Nanobody design against the probable GTP-binding protein EngB

The target, EngB: MKIDSARFIASATDLEACPPSNQPEFAFVGRSNVGKSSLINMLTNSKQLAKTSGTPGKTKLINLFRINNAWTLVDLPGYGYAKLSKQKQHDFNIHVSEYLNERENLKHIFLLVDSMLEPLDGDLAFAEWLQECGLPYSIIFTKTDRSSDAKVKNHSGQFLQGCEAWGLKPHNTYSCSAKTKQGRGQIMKWIESQLPKKKKGKTSPTINVGWMKKR

The starting nanobody, numbered sequentially rather than by an antibody scheme: QVQLQESGGGLVQPGGSLRLSCAASGFTVSRRIMSWVRQAPGEGREWVSDIDVDDGGTFYADSVKGRFTIARDNVKNTLYLLMDSLKSDDTAVYYCARGNPFYPPLSVSELSHWGQGTQVTVSS

This is the structural model for those sequences.
């Protein structure tokens, strides 16, 4: 997919604040510090479309970006903040859960997993929850340039073995580096294949339909 | 499918100790936030404790803080509630329940799967 435009639409605190749209949405989610903002910027050929924020306790927002006036990239808040109060953990994450379950035009979820780390039960548990909810998802292994090819293959292989052991069936898996642009073409080509086809046949019946169209 | 079964309840004197167990099948207890909830006679369900995914962060109701400890054994796929310094007010049916992977529940309605419960009776 060639990127002709990538524009910020909105930041939303919850699903209700998300603008209504008929365009397909593709969401990106993962642990805090998984490299999501850098990946989004790489995918969209943007310098700072998605901001990298390291500020703890900042309000978590759902960020929506329109891509090629054809689809929306959704940047969901990260999960896995340690040592927060029960109330704060709930307040930060309930709106992500509501968006994922209730957003009607959500087409796919990309779960980002840090390839530098051995599998975390939290990431596997998130994938299991997506599948139990009947939500369509794929895995993106991030930061693949930060370790040897052997270590990346070992960690991603262990994660996928964990998925198999848990009965999880992600639609696709990708290996990505925001630094080297590895995986960009594959992800963007797949997203393009999921967009509505531009040509609908004008499937009027062979009957006299001119008056029906012009009404 | 997902099943939870509590055990370890019984009759104990005030000041005594008890360990409840919750055997899980159909999932791994480390994959979800797990909760203990109790129901005293004639009362609604009261949240007792949660244990988080990953690093095992824990939360306790003020009524049990410092006396109760939630723990899990991933090898046995079992959740525990270690109860010390028991009081008559701790008399209840104790349930384990499964939460989501995102956040600890603020109400019992956010829990999805429940065990059958185990009776704890604290009496002199």
């Amino acid at each position: 997919m060639k990127i002709d435009s990538a524009r910020f639409i909105a930041s939303a605190t919850d699903l209700e604040a998300c603008p209504p749209s008929n365009q397909p949405e593709f969401a990106f989610v993962g642990r805090s510090n998984v490299g999501k903002s850098s990946l989004i910027n790489m995918l969209t050929n943007s310098k700072q479309l998605a901001k990298t924020s390291g500020t703890p306790g900042k309000t978590k927002l759902i960020n929506l970006f329109r891509i090629n006036n054809a689809w929306t990239l959704v940047d969901l808040p990260g999960y896995g903040y340690a040592k927060l109060s029960k109330q704060k953990q709930h307040d930060f994450n309930i709106h992500v859960s509501e968006y994922l379950n209730e957003r009607e035009n959500l087409k796919h979820i990309f779960l980002l997993v840090d390839s530098m780390l051995e599998p975390l039960d939290g990431d596997l548990a998130f994938a299991e929850w997506l599948q139990e909810c009947g939500l369509p998802y794929s895995i993106i292994f991030t930061k693949t340039d930060r370790s040897s090819d052997a270590k990346v293959k070992n960690h991603s292989g262990q994660f996928l073995q964990g998925c198999e052991a848990w009965g999880l069936k992600p639609h696709n898996t990708y290996s990505c580096s925001a630094k080297t642009k590895q995986g960009r073409g594959q992800i963007m080509k797949w997203i393009e294949s999921q967009l509505p086809k531009k040509k609908k046949g004008k499937t009027s019946p062979t009957i006299n339909v001119g008056w029906m169209k012009k009404r | 499918q997902v099943q939870l079964q509590e055990s370890g309840g019984g009759l104990v004197q005030p000041g005594g100790s008890l360990r409840l167990s919750c055997a899980a099948s159909g999932f791994t207890v480390s994959r979800r936030i797990m909760s203990w909830v109790r129901q005293a006679p004639g009362e609604g369900r009261e949240w007792v404790s949660d244990i988080d995914v990953d690093d095992g962060g824990t939360f306790y109701a003020d009524s049990v803080k410092g006396r109760f400890t939630i723990a899990r054994d991933n090898v046995k796929n079992t959740l525990y509630l270690l109860m010390d310094s028991l009081k008559s007010d701790d008399t209840a049916v104790y349930y384990c329940a499964r939460g989501n992977p995102f956040y600890p529940p603020l109400s019992v309605s956010e829990l999805s799967h429940w065990g059958q419960g185990t009776q704890v009776t604290v009496s002199s």

All structures here were modeled, so every effect on binding is a prediction rather than a measurement.

The first step was R31I+P101G. Binder Arg31 in CDR1 lay against target Ala125 and Trp166, and binder Pro101 in CDR3 against target Ala125, Phe126 and Trp129. The variant was inferior by the score, so the starting design remained the baseline. It could not be placed reliably on EngB. Glycine may have loosened CDR3, but either change could have been responsible.

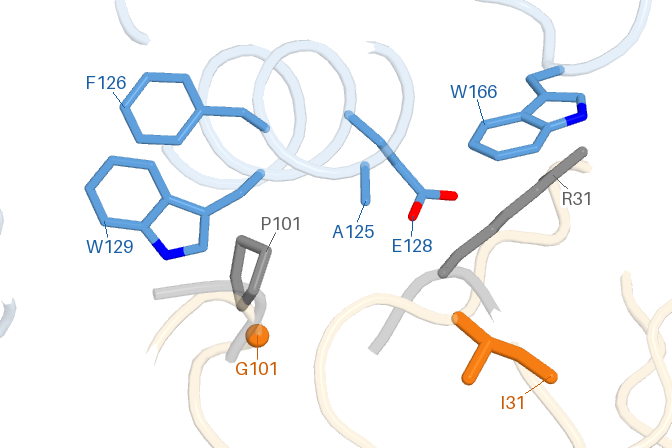
R31I+P101G near target Ala125, Phe126, Trp129 and Trp166, with old side chains gray, new ones orange and target residues blue. These views use one predicted model apiece and draw its polar contacts as dashes; the text goes by what most predictions agree on, which may be fewer bonds.

R31Y+P101Y+F102H altered the same positions plus binder Phe102, which touched target Asn93, Ser97, Phe126 and Trp129. By the score, this was inferior to the baseline. No dependable complex emerged. A polar histidine plausibly suited that aromatic patch less well than phenylalanine, though it was not tested alone.

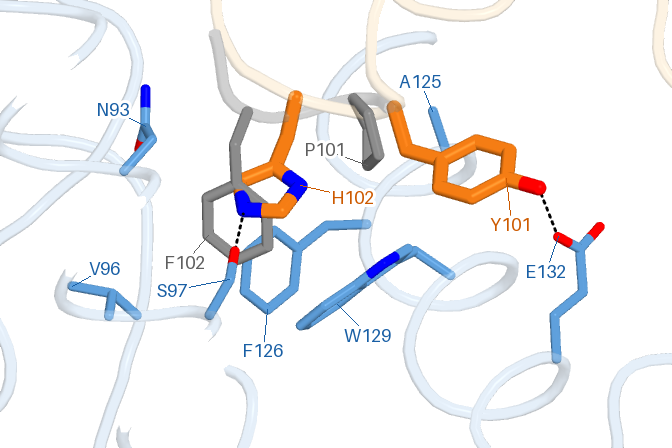
P101Y and F102H beside target Asn93, Ser97, Phe126 and Trp129.

F102N+Y103T replaced both binder Phe102 and its neighbor Tyr103, which rested on His90, Asn93 and Ile94 of a target helix. The pair proved inferior by the score. Its position on the target was uncertain, probably because two small polar side chains could not cover the surface that the rings had buried.

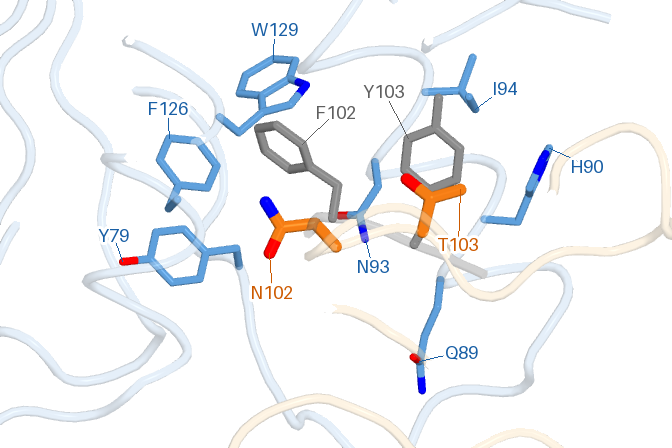
F102N+Y103T among target His90, Asn93, Ile94, Phe126 and Trp129.

In CDR1, R31Y+R32N removed binder Arg31 together with Arg32, which formed salt bridges to target Glu128 and Glu132 and a hydrogen bond to the backbone of target Ala125. The score rated the variant inferior. The model gave no trustworthy arrangement, but losing positive charge opposite two glutamates was a likely cost.

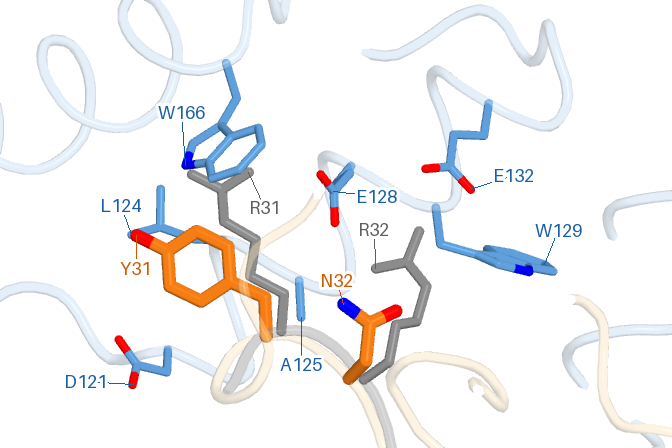
R31Y+R32N facing target Ala125, Glu128, Glu132 and Trp166.

Next came Y103H+P104Y. Binder Tyr103 sat on the target helix at His90, Asn93 and Ile94, while binder Pro104 touched target Lys86 and Gln89. This step was inferior by the score, leaving the baseline unchanged. With no reliable complex to inspect, one can only suggest that the loop needed proline's rigidity, the larger ring at 103, or both.

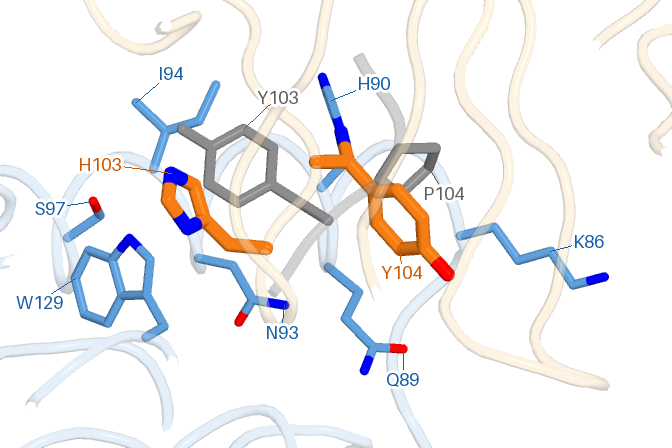
Y103H+P104Y along target Lys86, Gln89, His90, Asn93 and Ile94.

T28P+P101Y changed binder Thr28, which had no consistent target contact, and Pro101, which lay on target Ala125, Phe126 and Trp129. The result was superior by the score and became the baseline. Binder Pro28 now rested against target Trp166, and the backbone of binder Asn100 gained a hydrogen bond to target Trp129. The new tyrosine only grazed target Ser97 and Trp129, so the benefit may have come from proline meeting a tryptophan ring or from a resettled CDR3. P101Y had also appeared in an inferior triple, a reminder that a combination says little about each member.

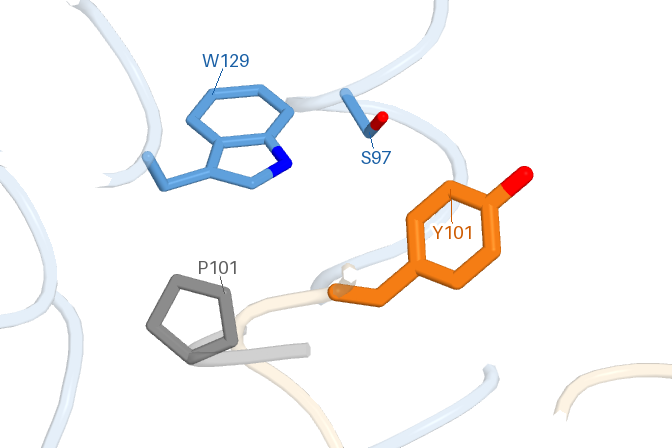
P101Y near target Ser97 and Trp129, with the old binder superimposed on the new pose.

R31L was tried alone, at a point when binder Arg31 contacted target Leu124, Ala125 and Trp166. Leucine was superior by the score and was carried forward. It nestled against target Asp121, Leu124 and Ala125, although some contacts elsewhere disappeared, including the hydrogen bond from binder Ser30 to target Asp121. A compact hydrophobic side chain probably matched this largely nonpolar spot better than a long charged one.

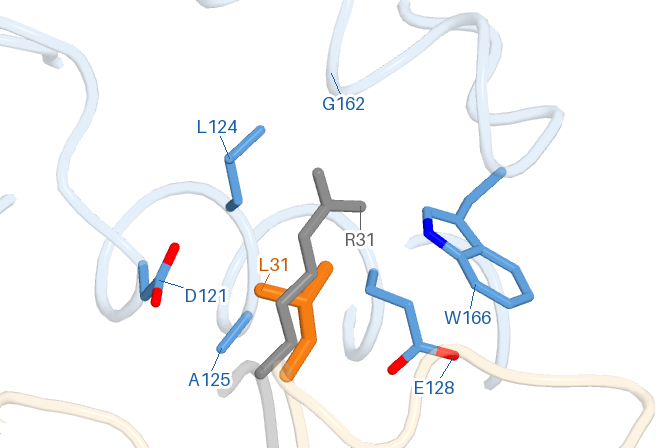
R31L beside target Asp121, Leu124, Ala125 and Trp166.

L106R replaced a CDR3 leucine that lay against target Lys86, Gln87 and His90. By the score it was far inferior, and leucine stayed. The variant had no convincing placement. Arginine likely gave up snug packing while bringing positive charge close to target Lys86.

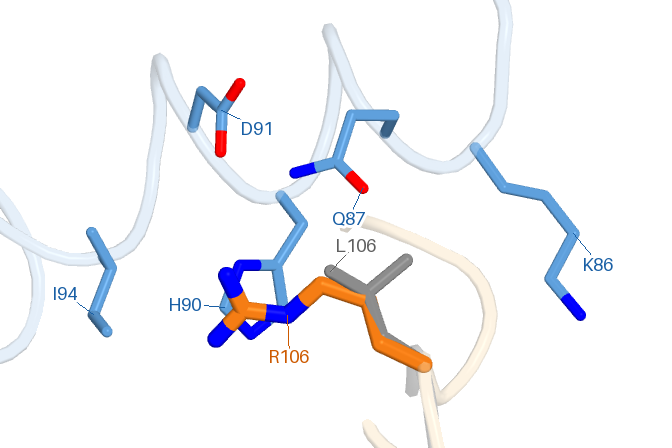
L106R superimposed on the earlier design's pose, near target Lys86, Gln87 and His90.

S30G+Y103F changed binder Ser30, by then only brushing target Asp121, and Tyr103, still on target His90, Asn93 and Ile94. Superior by the score, this pair became the baseline. Glycine made no lasting contact, while phenylalanine kept the tyrosine's partners and added target Ser97. Binder Tyr101 also reached target Ile94. Dropping the hydroxyl may have let both rings settle on the helix, though the glycine could also have contributed.

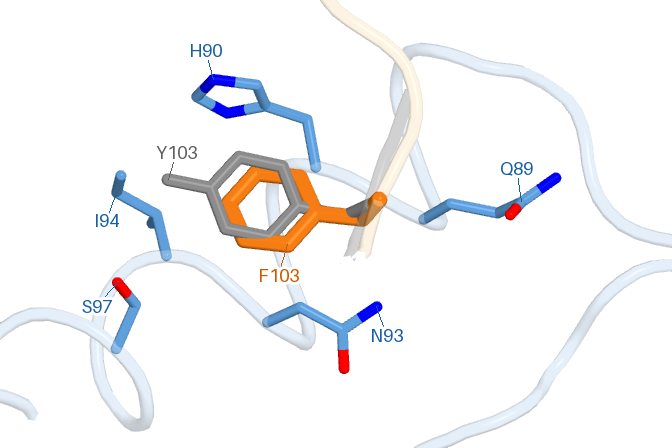
Y103F against target His90, Asn93, Ile94 and Ser97.

L106R was then applied to this baseline, in which binder Leu106 still touched target Lys86, Gln87 and His90. The outcome was far inferior by the score. Again no reliable complex formed in the model, suggesting that the problem lay with arginine at this site in either background.

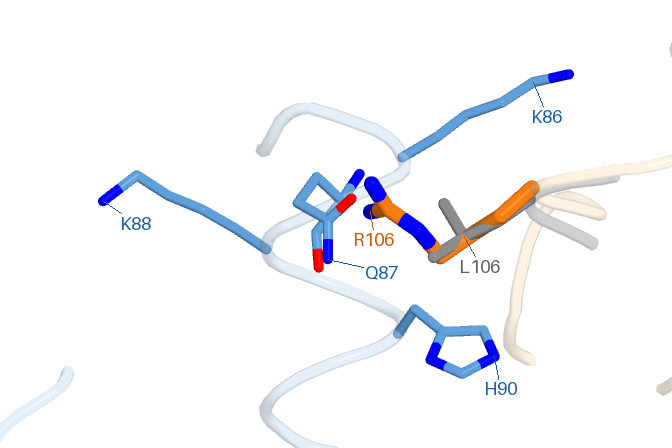
L106R overlaid on the earlier design's pose, with target Lys86, Gln87, Lys88 and His90.

I33P+D52S+D55G involved three binder residues with little direct role: Ile33 and Asp55 had no stable target contact, and Asp52 just reached target Gln89. The score ranked the variant superior, and all three changes were kept. Binder Ser52 hydrogen-bonded to target Gln89, binder Gly55 skimmed target Tyr81, Ala82 and Lys83, and the new proline made no regular contact. Binder Val53 and Asp54 gained packing against target Tyr81, while binder Glu110 lost its hold on target His90. Trimming two aspartates perhaps let CDR2 approach the target loop, but no single change could be credited.

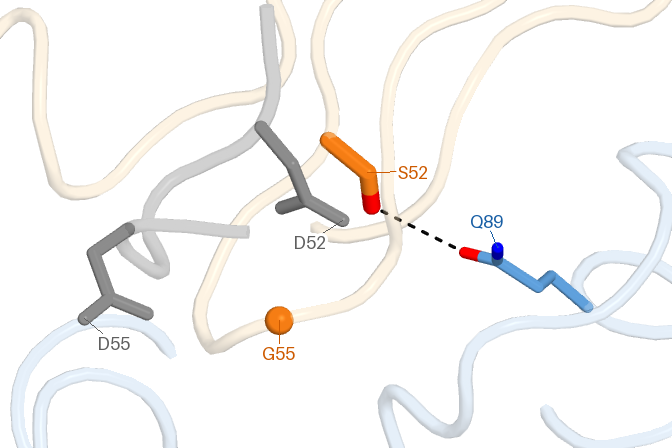
D52S and D55G with target Gln89.

In L31I+P104I, binder Leu31 had been touching target Asp121, Leu124 and Ala125, and binder Pro104 target Lys86 and Gln89. This was far inferior to the baseline by the score. Binder Ile31 traded target Asp121 for Glu128, and binder Ile104 retained only target Lys86. That lysine also lost its packing with binder Trp47 and Asp50. Isoleucine's branching near the backbone may have fitted poorly at 31, or removing proline may have disturbed the lysine's surroundings.

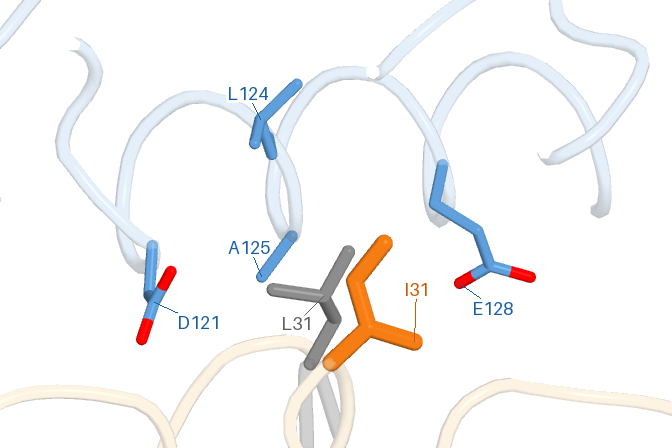
L31I beside target Asp121, Leu124, Ala125 and Glu128.

G57K+F102S changed binder Gly57, in glancing contact with target Lys83, and Phe102, now surrounded by target Tyr79, Tyr81, Asn93, Phe126 and Trp129. It came out inferior by the score and was dropped. The new lysine found no steady partner, and the serine touched only target Ala125. Packing around target Lys86 also diminished. Vacating the aromatic pocket was the likeliest cause, in line with the earlier replacements at 102.

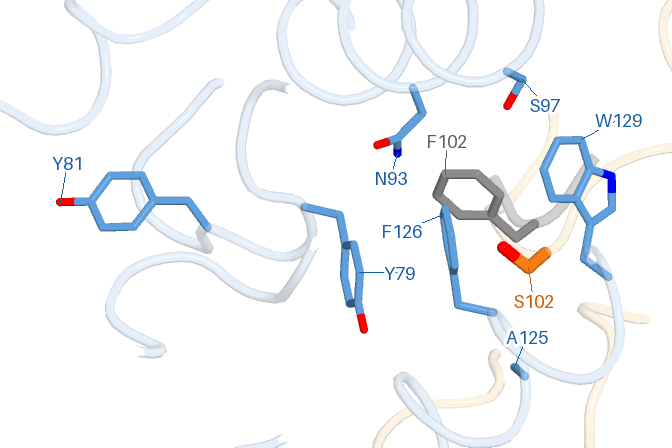
F102S among target Tyr79, Tyr81, Ala125, Phe126 and Trp129.

R32L+Y101N+P104T replaced binder Arg32, paired with target Glu128 and Glu132; binder Tyr101, on target Ile94 and Ser97; and binder Pro104, on target Lys86 and Gln89. The triple was far inferior by the score. It could not be positioned with confidence, so lost salt bridges, reduced ring packing and a slacker loop all remained possible causes.

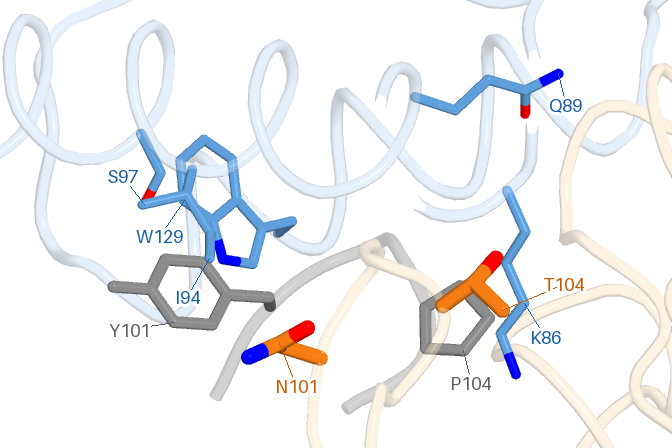
Y101N and P104T near target Lys86, Gln89, Ile94 and Ser97.

L31I+F103Y changed binder Leu31, on target Asp121, Leu124 and Ala125, and binder Phe103, on target His90, Asn93 and Ile94. The score placed it as far inferior to the baseline. The tyrosine gained a hydrogen bond to target Ser97, but the isoleucine again shifted from target Asp121 to Glu128. Binder Pro28, Asn77 and Tyr101 lost contact with target Glu128, Trp166 and Ile94, respectively. The new bond apparently did not repay the disturbed packing, though neither change was isolated.

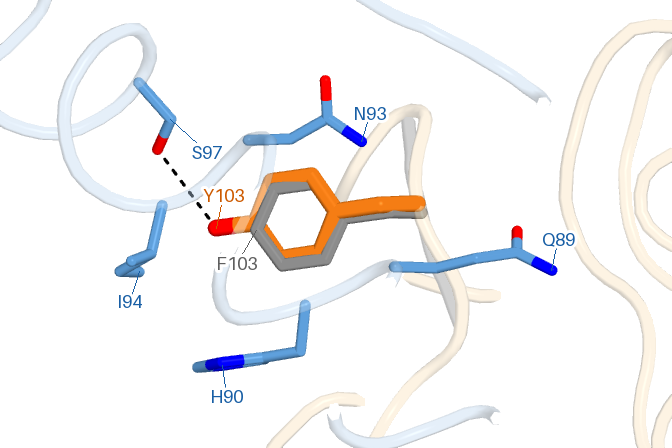
F103Y against target His90, Asn93, Ile94 and Ser97.

The best design overall carried T28P+S30G+R31L+I33P+D52S+D55G+P101Y+Y103F. It was far superior to the start by the score, and its interface was predicted with confidence.

Its sequence: QVQLQESGGGLVQPGGSLRLSCAASGFPVGLRPMSWVRQAPGEGREWVSDISVDGGGTFYADSVKGRFTIARDNVKNTLYLLMDSLKSDDTAVYYCARGNYFFPPLSVSELSHWGQGTQVTVSS

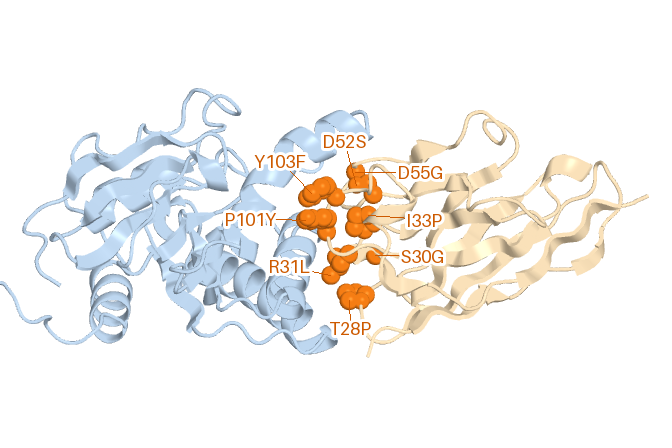
The final complex, with EngB pale blue, the nanobody pale orange and side chains that differ from the start as orange spheres.

Taken together, the predictions favored a hydrophobic CDR3 core: Phe102 in the target's aromatic pocket, Phe103 and Tyr101 along the helix around target Ile94, and Pro104 and Leu106 beside target Lys86. In CDR1 they favored Pro28 against target Trp166 and leucine at 31 against target Leu124 and Ala125, the only gain traced to a single change. Small CDR2 residues at 52 and 55 accompanied closer contact with target Gln89 and Tyr81. Complementary charges completed the modeled interface, with binder Arg32 meeting target Glu128 and Glu132, binder Arg98 meeting target Glu132, binder Asp50 meeting target Lys86, and binder Asp54 meeting the target's own Arg31.

The predictions most clearly disfavored arginine at binder position 106. They also went against every variant with isoleucine at 31, a smaller polar residue at 102 or 103, or a replacement for Arg32 or Pro104, although those changes were only ever tested in combinations.